Biochemist: A tryptophan near the C terminus is the landmark of this site on our target, UPF0102 protein ELI_05985 from Erythrobacter litoralis. The binder is a nanobody, numbered sequentially along its chain rather than by an antibody scheme.

The target sequence is: MKRQIAERSGRDGERRAALWLRAKGWSILAQRVKTPRGEIDLVAKRGKLVAFVEVKWRKTRAELDHAIDEYRLSRVAAAAEAIAHDYAQDGEDYRIDVILLAPGSFPRHIANAWQP

The starting nanobody is: EVQLVESGGGLVQAGGSLRLFCAASGFTISNYVTAWLRQAPGKRREWVADILFTGDINYADSVKDRFTISRDNAKNTVSLQMNSLKPEDTAIYFCARRYFGRIRRNRDSDDYYDYWGQGTQVTVSS

Co-folded model of the target and the binder:
């Protein structure tokens, strides 16, 4: 029951993040992509840039400013590297972005969140 | 300040071995792809081997089965064990950090890397 509720909230958050990105001019190329190194929530592209996006839900608006878990971002980066050639062509770039969602707030989009 | 410093080069007879080291400072080496490239006299710089931050390893065909790349996260170093050396392995060997998130078909491309060491000379005599 708790796992099914959390999974449904995650899908709703990913859907909301995708709509937010489309409103900002991104094309959504894929959602919930499984890779040998883990799952990627969203793959978005704008021009010659591909964003591999981690979507996170925060309990409150105040928590939107909290630090991003570096370990989780490193796993997203590993997953992205495994499949980047499927979405970004030779000469294009990719990056890892985070979209944070909280009740009663606009999404917070953190561009280029993985800068190791 | 981000730095890469190579060491371990020298003069060796054909058939011999050398181990090169690349010491990183200013960043955590295991978060990046690290590559070895080399430049022989009168030739363009060429890619030799890399180790991805995932741990996956790739080698140029010319060095496969003779060279071994490895990473020591505790020492923040990458090394290149070079066995069965040949005169054609004579070159300046460079350690380079791959620019995260850049897609390039040719691993020789200079814009694939954002930091370079100064190089260490390897000379293999007959």
């Amino acid at each position: 029951m708790k796992r099914q509720i959390a999974e449904r909230s995650g899908r709703d958050g990913e859907r909301r993040a995708a709509l937010w990105l489309r409103a900002k001019g991104w094309s959504i190329l894929a959602q919930r992509v499984k890779t040998p190194r883990g799952e990627i929530d969203l793959v978005a592209k704008r021009g010659k840039l591909v964003a591999f996006v981690e979507v996170k839900w925060r309990k409150t608006r105040a928590e939107l400013d909290h630090a991003i878990d570096e370990y989780r971002l490193s796993r997203v980066a590993a997953a992205a590297e495994a499949i980047a050639h499927d979405y970004a062509q030779d000469g294009e770039d990719y990056r890892i972005d985070v979209i944070l969602l909280a009740p009663g707030s606009f999404p917070r989009h953190i561009a280029n969140a993985w800068q190791p | 300040e981000v730095q890469l410093v190579e060491s371990g080069g020298g003069l060796v007879q054909a058939g011999g071995s050398l181990r090169l080291f690349c010491a990183a400072s200013g960043f955590t080496i295991s978060n990046y792809v690290t590559a070895w490239l080399r430049q022989a006299p009168g030739k363009r710089r060429e890619w030799v081997a890399d180790i991805l931050f995932t741990g996956d390893i790739n080698y140029a065909d010319s060095v496969k089965d003779r060279f071994t790349i490895s990473r020591d996260n505790a020492k923040n170093t990458v090394s290149l064990q070079m066995n069965s050396l040949k005169p054609e392995d004579t070159a300046i060997y460079f350690c380079a950090r791959r620019y995260f998130g850049r897609i390039r078909r040719n691993r020789d491309s200079d814009d694939y890397y954002d930091y370079w060491g100064q190089g260490t000379q390897v000379t293999v005599s007959s």

What kind of evidence do we have?

Structural biologist: Every structure and outcome here is a computational prediction, and none comes from an assay. The starting nanobody has no reliably placed binding mode. Mutations are always in the binder, and each step is made on and compared with the current lead, the best design up to that point.

Biochemist: Does the T54Q variant, in CDR2, lose affinity for the target?

Structural biologist: No, it gains predicted affinity and becomes the current lead. The complex now has a defined pose, with Q54 against the target's loop residue R37. Glutamine's longer reach may help in this setting.

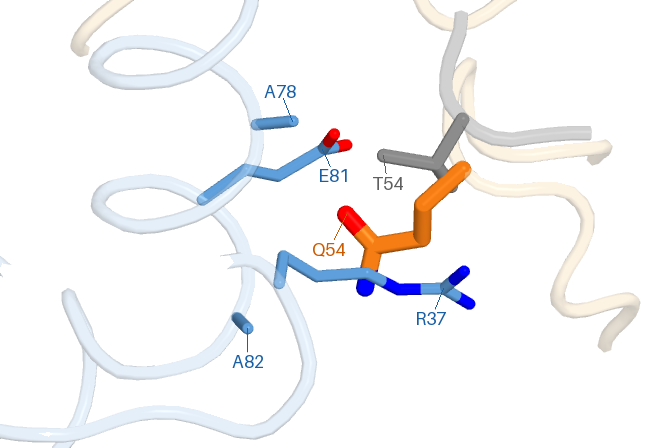
T54Q near target R37, A78, E81 and A82, with the old side chain gray, the new one orange and target residues blue. Only one of the repeated predictions is pictured each time, with dashes for its possible hydrogen bonds; the text goes by what most predictions agree on, which may be fewer bonds.

Biochemist: Tell me whether N31F+G101K+R105Y affects binding.

Structural biologist: It seems to: predicted binding weakens sharply. In the current lead, N31 of CDR1 rests on target W114 and P116. In CDR3, G101 hydrogen-bonds backbone to backbone with target Y94, and R105 forms a salt bridge and a backbone hydrogen bond with target D90. The variant has no dependable pose, and the blame can't be divided among its mutations.

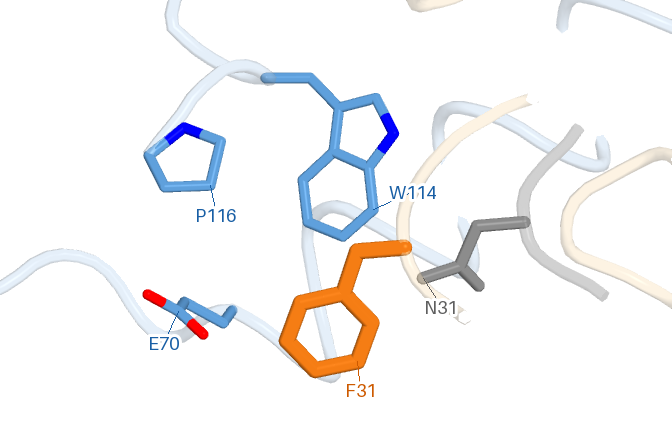
N31F with target E70, W114 and P116.

Biochemist: Does Q54S hurt binding?

Structural biologist: Yes, it hurts in the prediction, so Q54 stays. The pose that holds glutamine against target R37 becomes uncertain. In this background, serine may be too short to steady that contact.

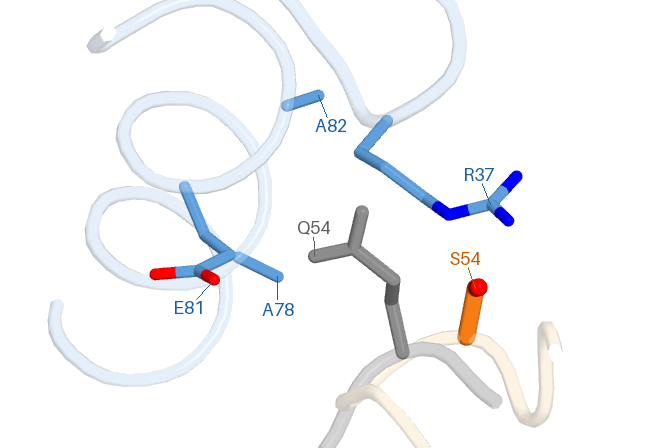
Q54S with target R37, A78, E81 and A82.

Biochemist: Would F53I+I103V+R104V be preferred over the current lead?

Structural biologist: No, the current lead is predicted to bind better. Its F53, in CDR2, lies on the target's helical A77, A78 and E81. In CDR3, I103 nestles against target A84, A88, Q89 and Y94 and pairs its backbone with target G91 and E92, while R104 forms a salt bridge with target D93. The variant can't be placed reliably, and which change matters is unclear.

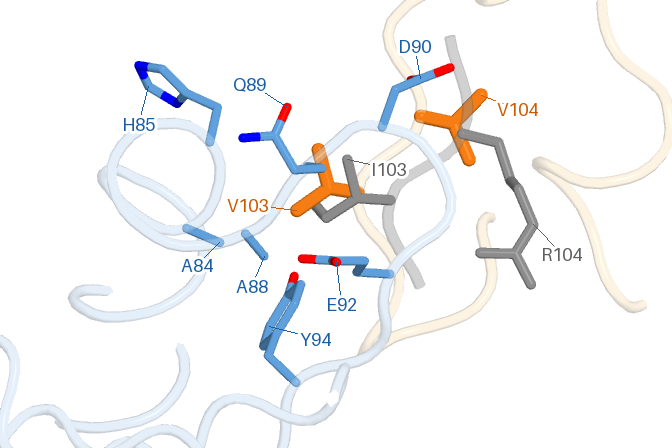
I103V+R104V with target A84, H85, A88, Q89, D90, E92 and Y94.

Biochemist: Does L52I undermine what the current lead does well?

Structural biologist: Yes, it undermines predicted binding. L52 in CDR2 leans on target E81, and with isoleucine no clear pose emerges. The two side chains are the same size, so branching closer to the backbone may fit poorly here.

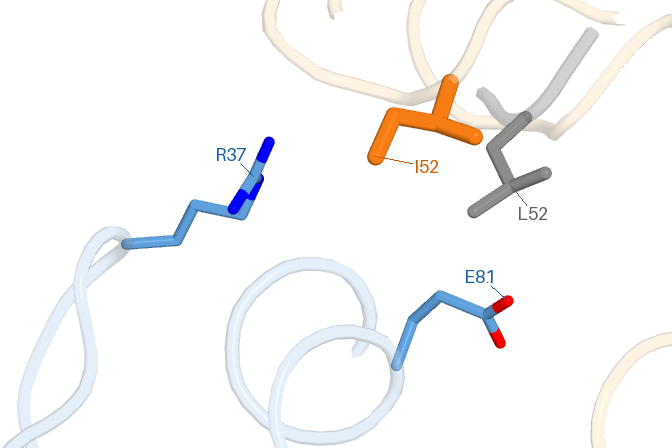
L52I with target R37 and E81.

Biochemist: Assess whether I103V alone damages binding.

Structural biologist: It doesn't; predicted binding is about the same, and the current lead stays. Valine keeps isoleucine's packing partners and backbone hydrogen bonds and also touches target H85, while binder L52 slips off target E81. Either branched hydrophobic residue seems to suit this spot.

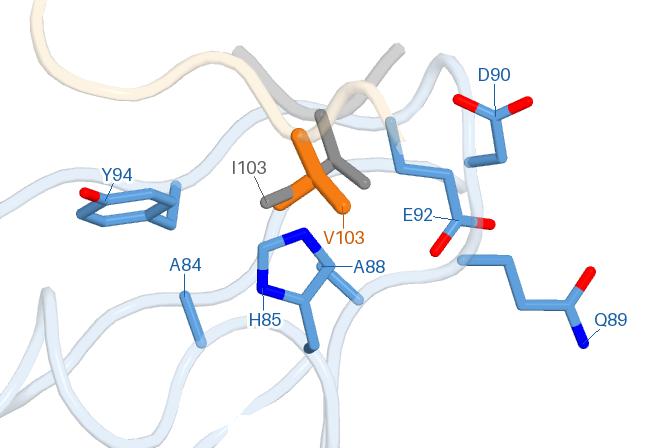
I103V with target A84, H85, A88, Q89 and Y94.

Biochemist: Does the G101L variant lose affinity?

Structural biologist: Yes, much of the predicted affinity is lost, along with any trustworthy pose. Glycine's backbone bonds to that of Y94, in a target strand. That close approach may leave no room for a side chain, or may need a conformation that only glycine adopts easily.

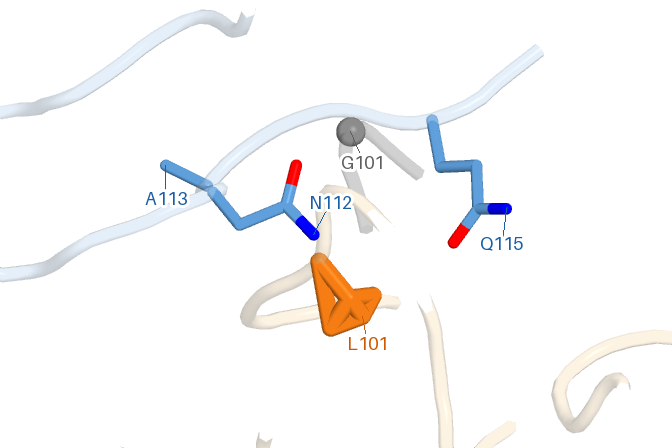
G101L, with the old binder laid onto the new pose, near target N112, A113 and Q115.

Biochemist: Tell me whether F53I+Q54S+I103V affects binding.

Structural biologist: It seems to: predicted binding improves greatly, and this becomes the current lead. I53 lacks phenylalanine's contact with target A77, but keeps A78 and E81 and adds a backbone hydrogen bond to E81. S54 still meets target R37, and V103 retains the backbone pairing with target G91 and E92. Alone, Q54S is harmful and I103V neutral, which suggests that F53I matters or that the mutations depend on one another.

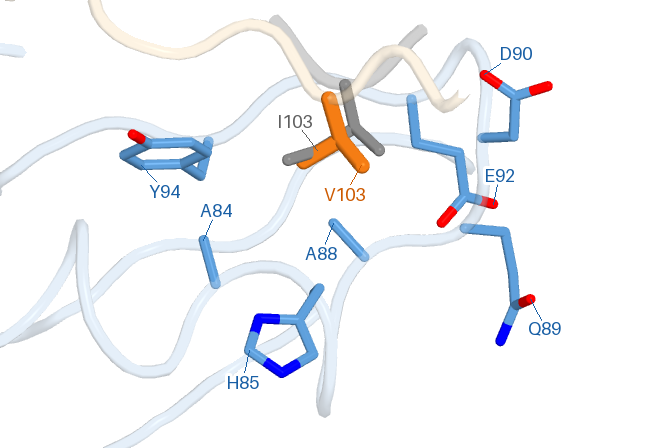
I103V with target A84, H85, A88, Q89, D90, E92 and Y94.

Biochemist: Does N58H+Y99R+R104V hurt binding?

Structural biologist: No, it is predicted to help, and all three join the current lead. Binder positions 58 and 99 have no lasting contact with the target before or after, and V104 gives up arginine's packing against target G91. Binder R102 gains a salt bridge with target D93, while V103 loses its backbone hydrogen bonds and its contact with target Q89. The new salt bridge may contribute, but this mixed exchange doesn't clearly explain the gain.

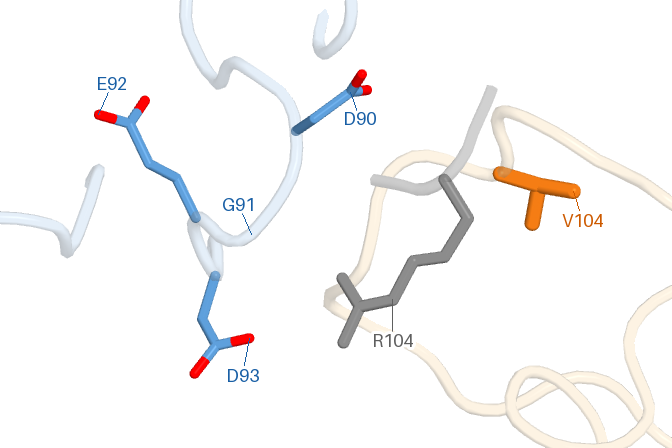
R104V with target D90, G91, E92 and D93.

Biochemist: Would I57T be preferred over the current lead?

Structural biologist: No; neither is expected to bind better, so I57 stays. Neither side chain engages the target steadily from this CDR2 position. The salt bridge between binder R102 and target D93 disappears at no evident cost, which hints that it is dispensable.

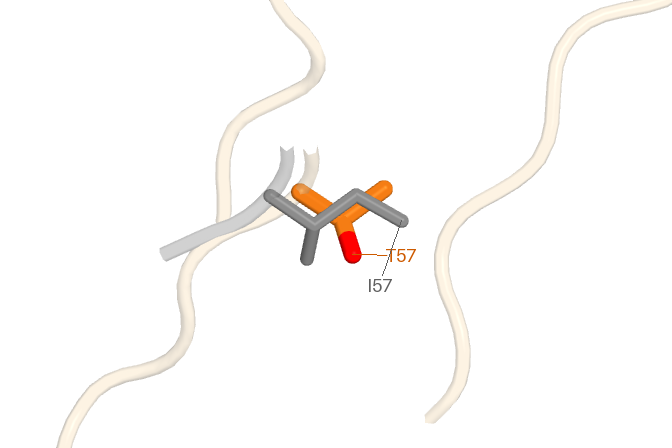
I57T, with no target residue close enough to be drawn.

Biochemist: Does I29V+V33G, in CDR1, undermine the current lead?

Structural biologist: No, it builds on it, with better predicted binding, and both mutations are kept. Position 29 has no persistent target contact, and position 33 only grazes target E81, whether as valine or glycine. Elsewhere, binder I53, R98 and V103 gain packing against target A77, E81 and Q89, respectively. Binder Y32 loses a hydrogen bond to the backbone of target P116, and R105 its salt bridge with target D90. The smaller side chains may let neighboring loops settle differently.

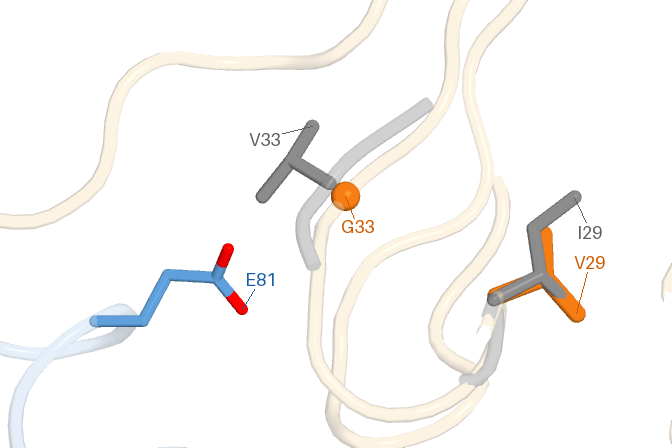
I29V+V33G with target E81.

Biochemist: Assess whether L52Y+F100Q damages binding.

Structural biologist: It does; modelled binding suffers badly, and the pose is unresolved. F100 in CDR3 sits among target A77, Y94, I96 and W114, a hydrophobic patch that polar glutamine probably serves poorly. Tyrosine may also be too bulky for leucine's place beside target E81. Either mutation could be responsible.

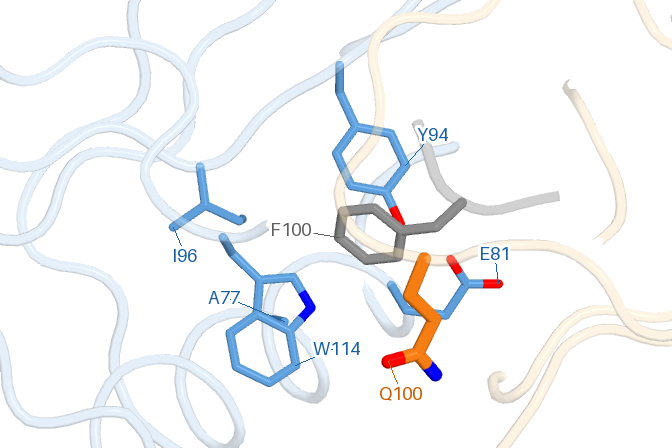
F100Q with target A77, E81, Y94, I96 and W114.

Biochemist: Does the S54T+D56T+V103I variant lose affinity?

Structural biologist: Yes, predicted affinity falls steeply. T54 makes more contacts than serine, including hydrogen bonds to target R37 and E81, but T56 in CDR2 forfeits aspartate's salt bridge with target R37. I103 keeps valine's backbone pairing yet loses target A84, H85 and A88. The missing charge pair and reduced packing plausibly outweigh the additions, though their effects aren't separated.

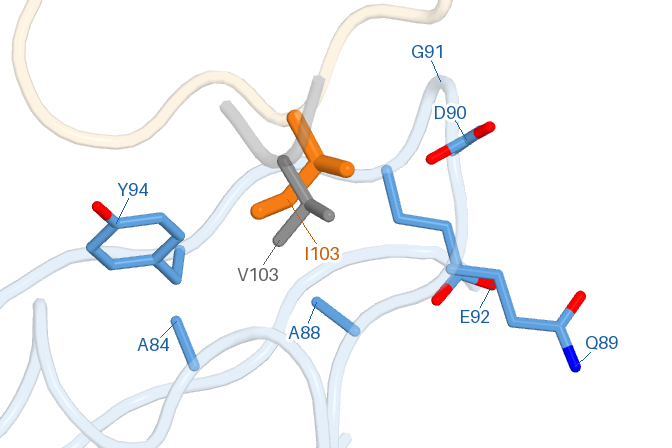
V103I with target A84, A88, Q89, D90, G91, E92 and Y94.

Biochemist: Tell me whether L52R+G101I+R102H affects binding.

Structural biologist: It seems to: computed binding is far weaker, with no settled pose. The variant replaces the leucine against target E81, the glycine paired with target Y94 and the arginine bridging to target D93. Given G101L, a side chain at 101 could be enough to cause this, but the other mutations may contribute.

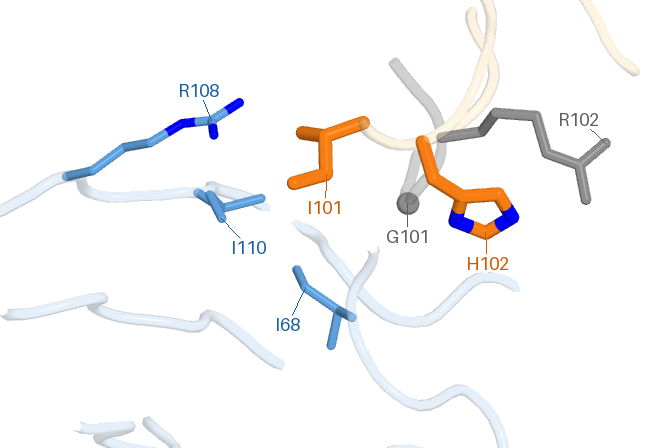
G101I+R102H, with the old binder laid onto the new pose, near target I68, R108 and I110.

Biochemist: Does I53F hurt binding?

Structural biologist: Yes, it hurts predicted binding severely. Phenylalanine keeps isoleucine's contacts and also reaches target S74 and W114, and binder Y32 and S54 gain hydrogen bonds. However, binder L52 and R98 both stop packing against target E81. The ring may shift how the nanobody sits on the helix. The contacts don't settle the cause, but this single mutation shows that the prediction favors isoleucine in this background.

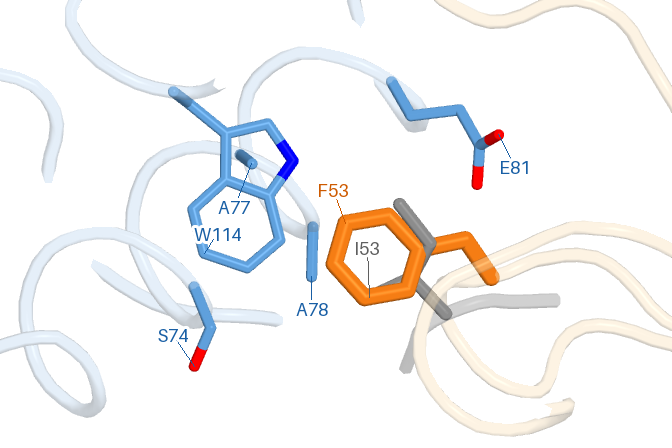
I53F with target S74, A77, A78, E81 and W114.

Biochemist: Would G33N+L52N+F100I be preferred over the current lead?

Structural biologist: No, the current lead is predicted to bind far better. I100 touches only target P116, leaving the hydrophobic patch that phenylalanine covers. N52 merely brushes target E81, where leucine packs, and N33 is as marginal there as glycine. Binder I53 also loses target A77 and E81. New polar contacts from binder S54 and R105 apparently can't make up for so much lost packing.

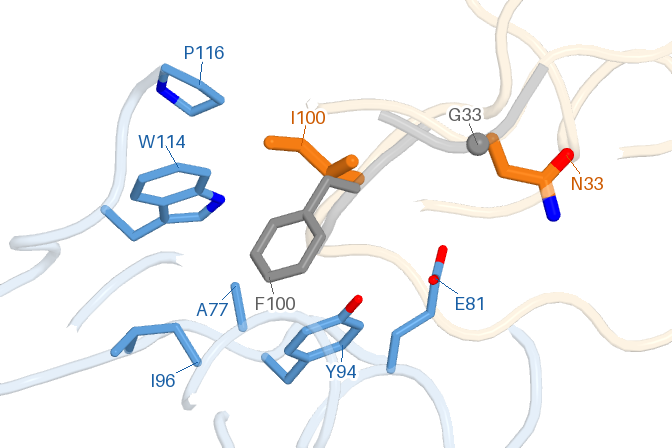
G33N+F100I with target A77, E81, Y94, I96, W114 and P116.

Biochemist: Does I53F+R102G+V103I undermine what the current lead does well?

Structural biologist: Yes, predicted binding is much poorer, and no convincing pose remains. The mutations alter the residues lying on target A77, A78 and E81 and around target A88 and Y94, and remove the charge facing target D93. I53F is very harmful alone, so this says little about the other two.

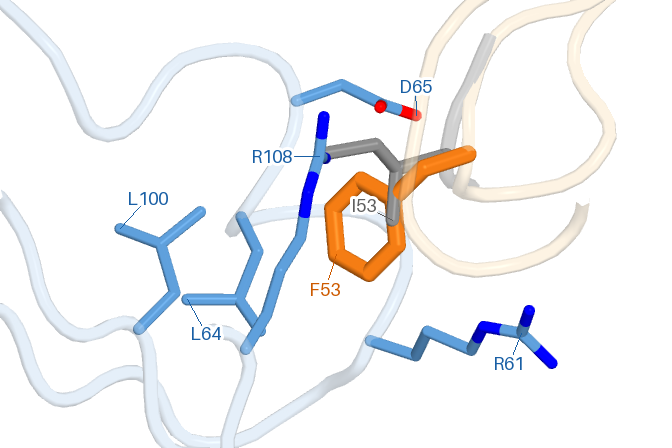
I53F, with the old binder laid onto the new pose, near target R61, L64, D65, L100 and R108.

Biochemist: Assess whether R98I, in CDR3, damages binding.

Structural biologist: It doesn't; predicted binding improves slightly, and it becomes the current lead. Arginine packs against target E81 and forms a salt bridge with it, whereas isoleucine has no stable target contact. Binder I53 also loses target A77. These contacts don't explain the small gain.

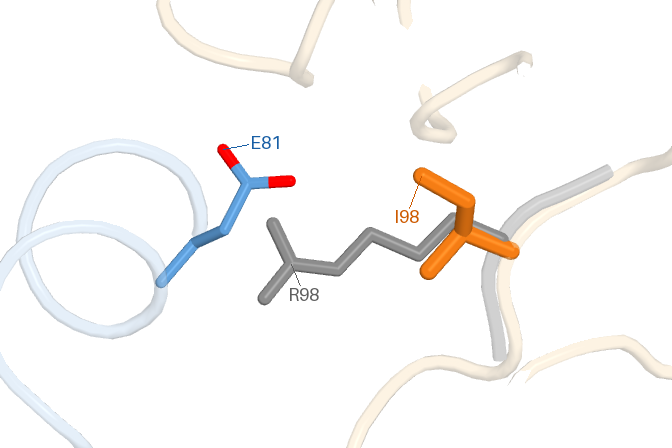
R98I with target E81.

Biochemist: Which design is best overall?

Structural biologist: The one carrying I29V+V33G+F53I+T54S+N58H+R98I+Y99R+I103V+R104V. It is predicted to bind far better than the starting nanobody, with a confidently modelled interface.

Its sequence is: EVQLVESGGGLVQAGGSLRLFCAASGFTVSNYGTAWLRQAPGKRREWVADILISGDIHYADSVKDRFTISRDNAKNTVSLQMNSLKPEDTAIYFCARIRFGRVVRNRDSDDYYDYWGQGTQVTVSS

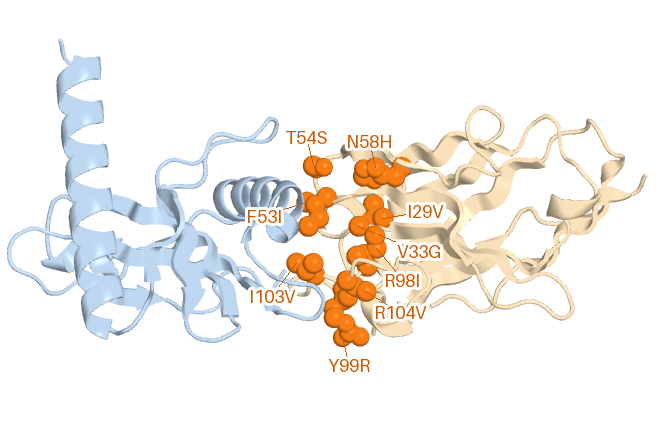
The whole final complex, with the target pale blue, the binder pale orange and side chains that differ from the start as orange spheres.

Biochemist: What does this target want from a binder?

Structural biologist: In CDR3, the predictions favor an aromatic F100 on target A77, Y94, I96 and W114, followed by glycine at 101 for backbone pairing with target Y94. A small branched hydrophobic residue at 103 lies against target A84, H85, A88, Q89 and Y94, with its backbone bonded to target G91 and E92. Binder R102 and R105 meet the acidic target D93 and D90, respectively, although their salt bridges appear optional.

In CDR2, they favor aliphatic L52 and I53 on the helix around target E81, and a small polar S54 and acidic D56 beside target R37. Serine depends on its context, since it is favored only when it arrives with I53 and V103. In CDR1, N31 covers target W114 and P116, with Y32 also on P116.

The predictions argue against a bulky side chain at 101, isoleucine at 52 and a return to phenylalanine at 53. Replacing F100 or D56 also looks risky, though that evidence comes only from combined mutations. Extra contacts alone don't guarantee better predicted binding, so each mutation needs judging alongside its neighbors.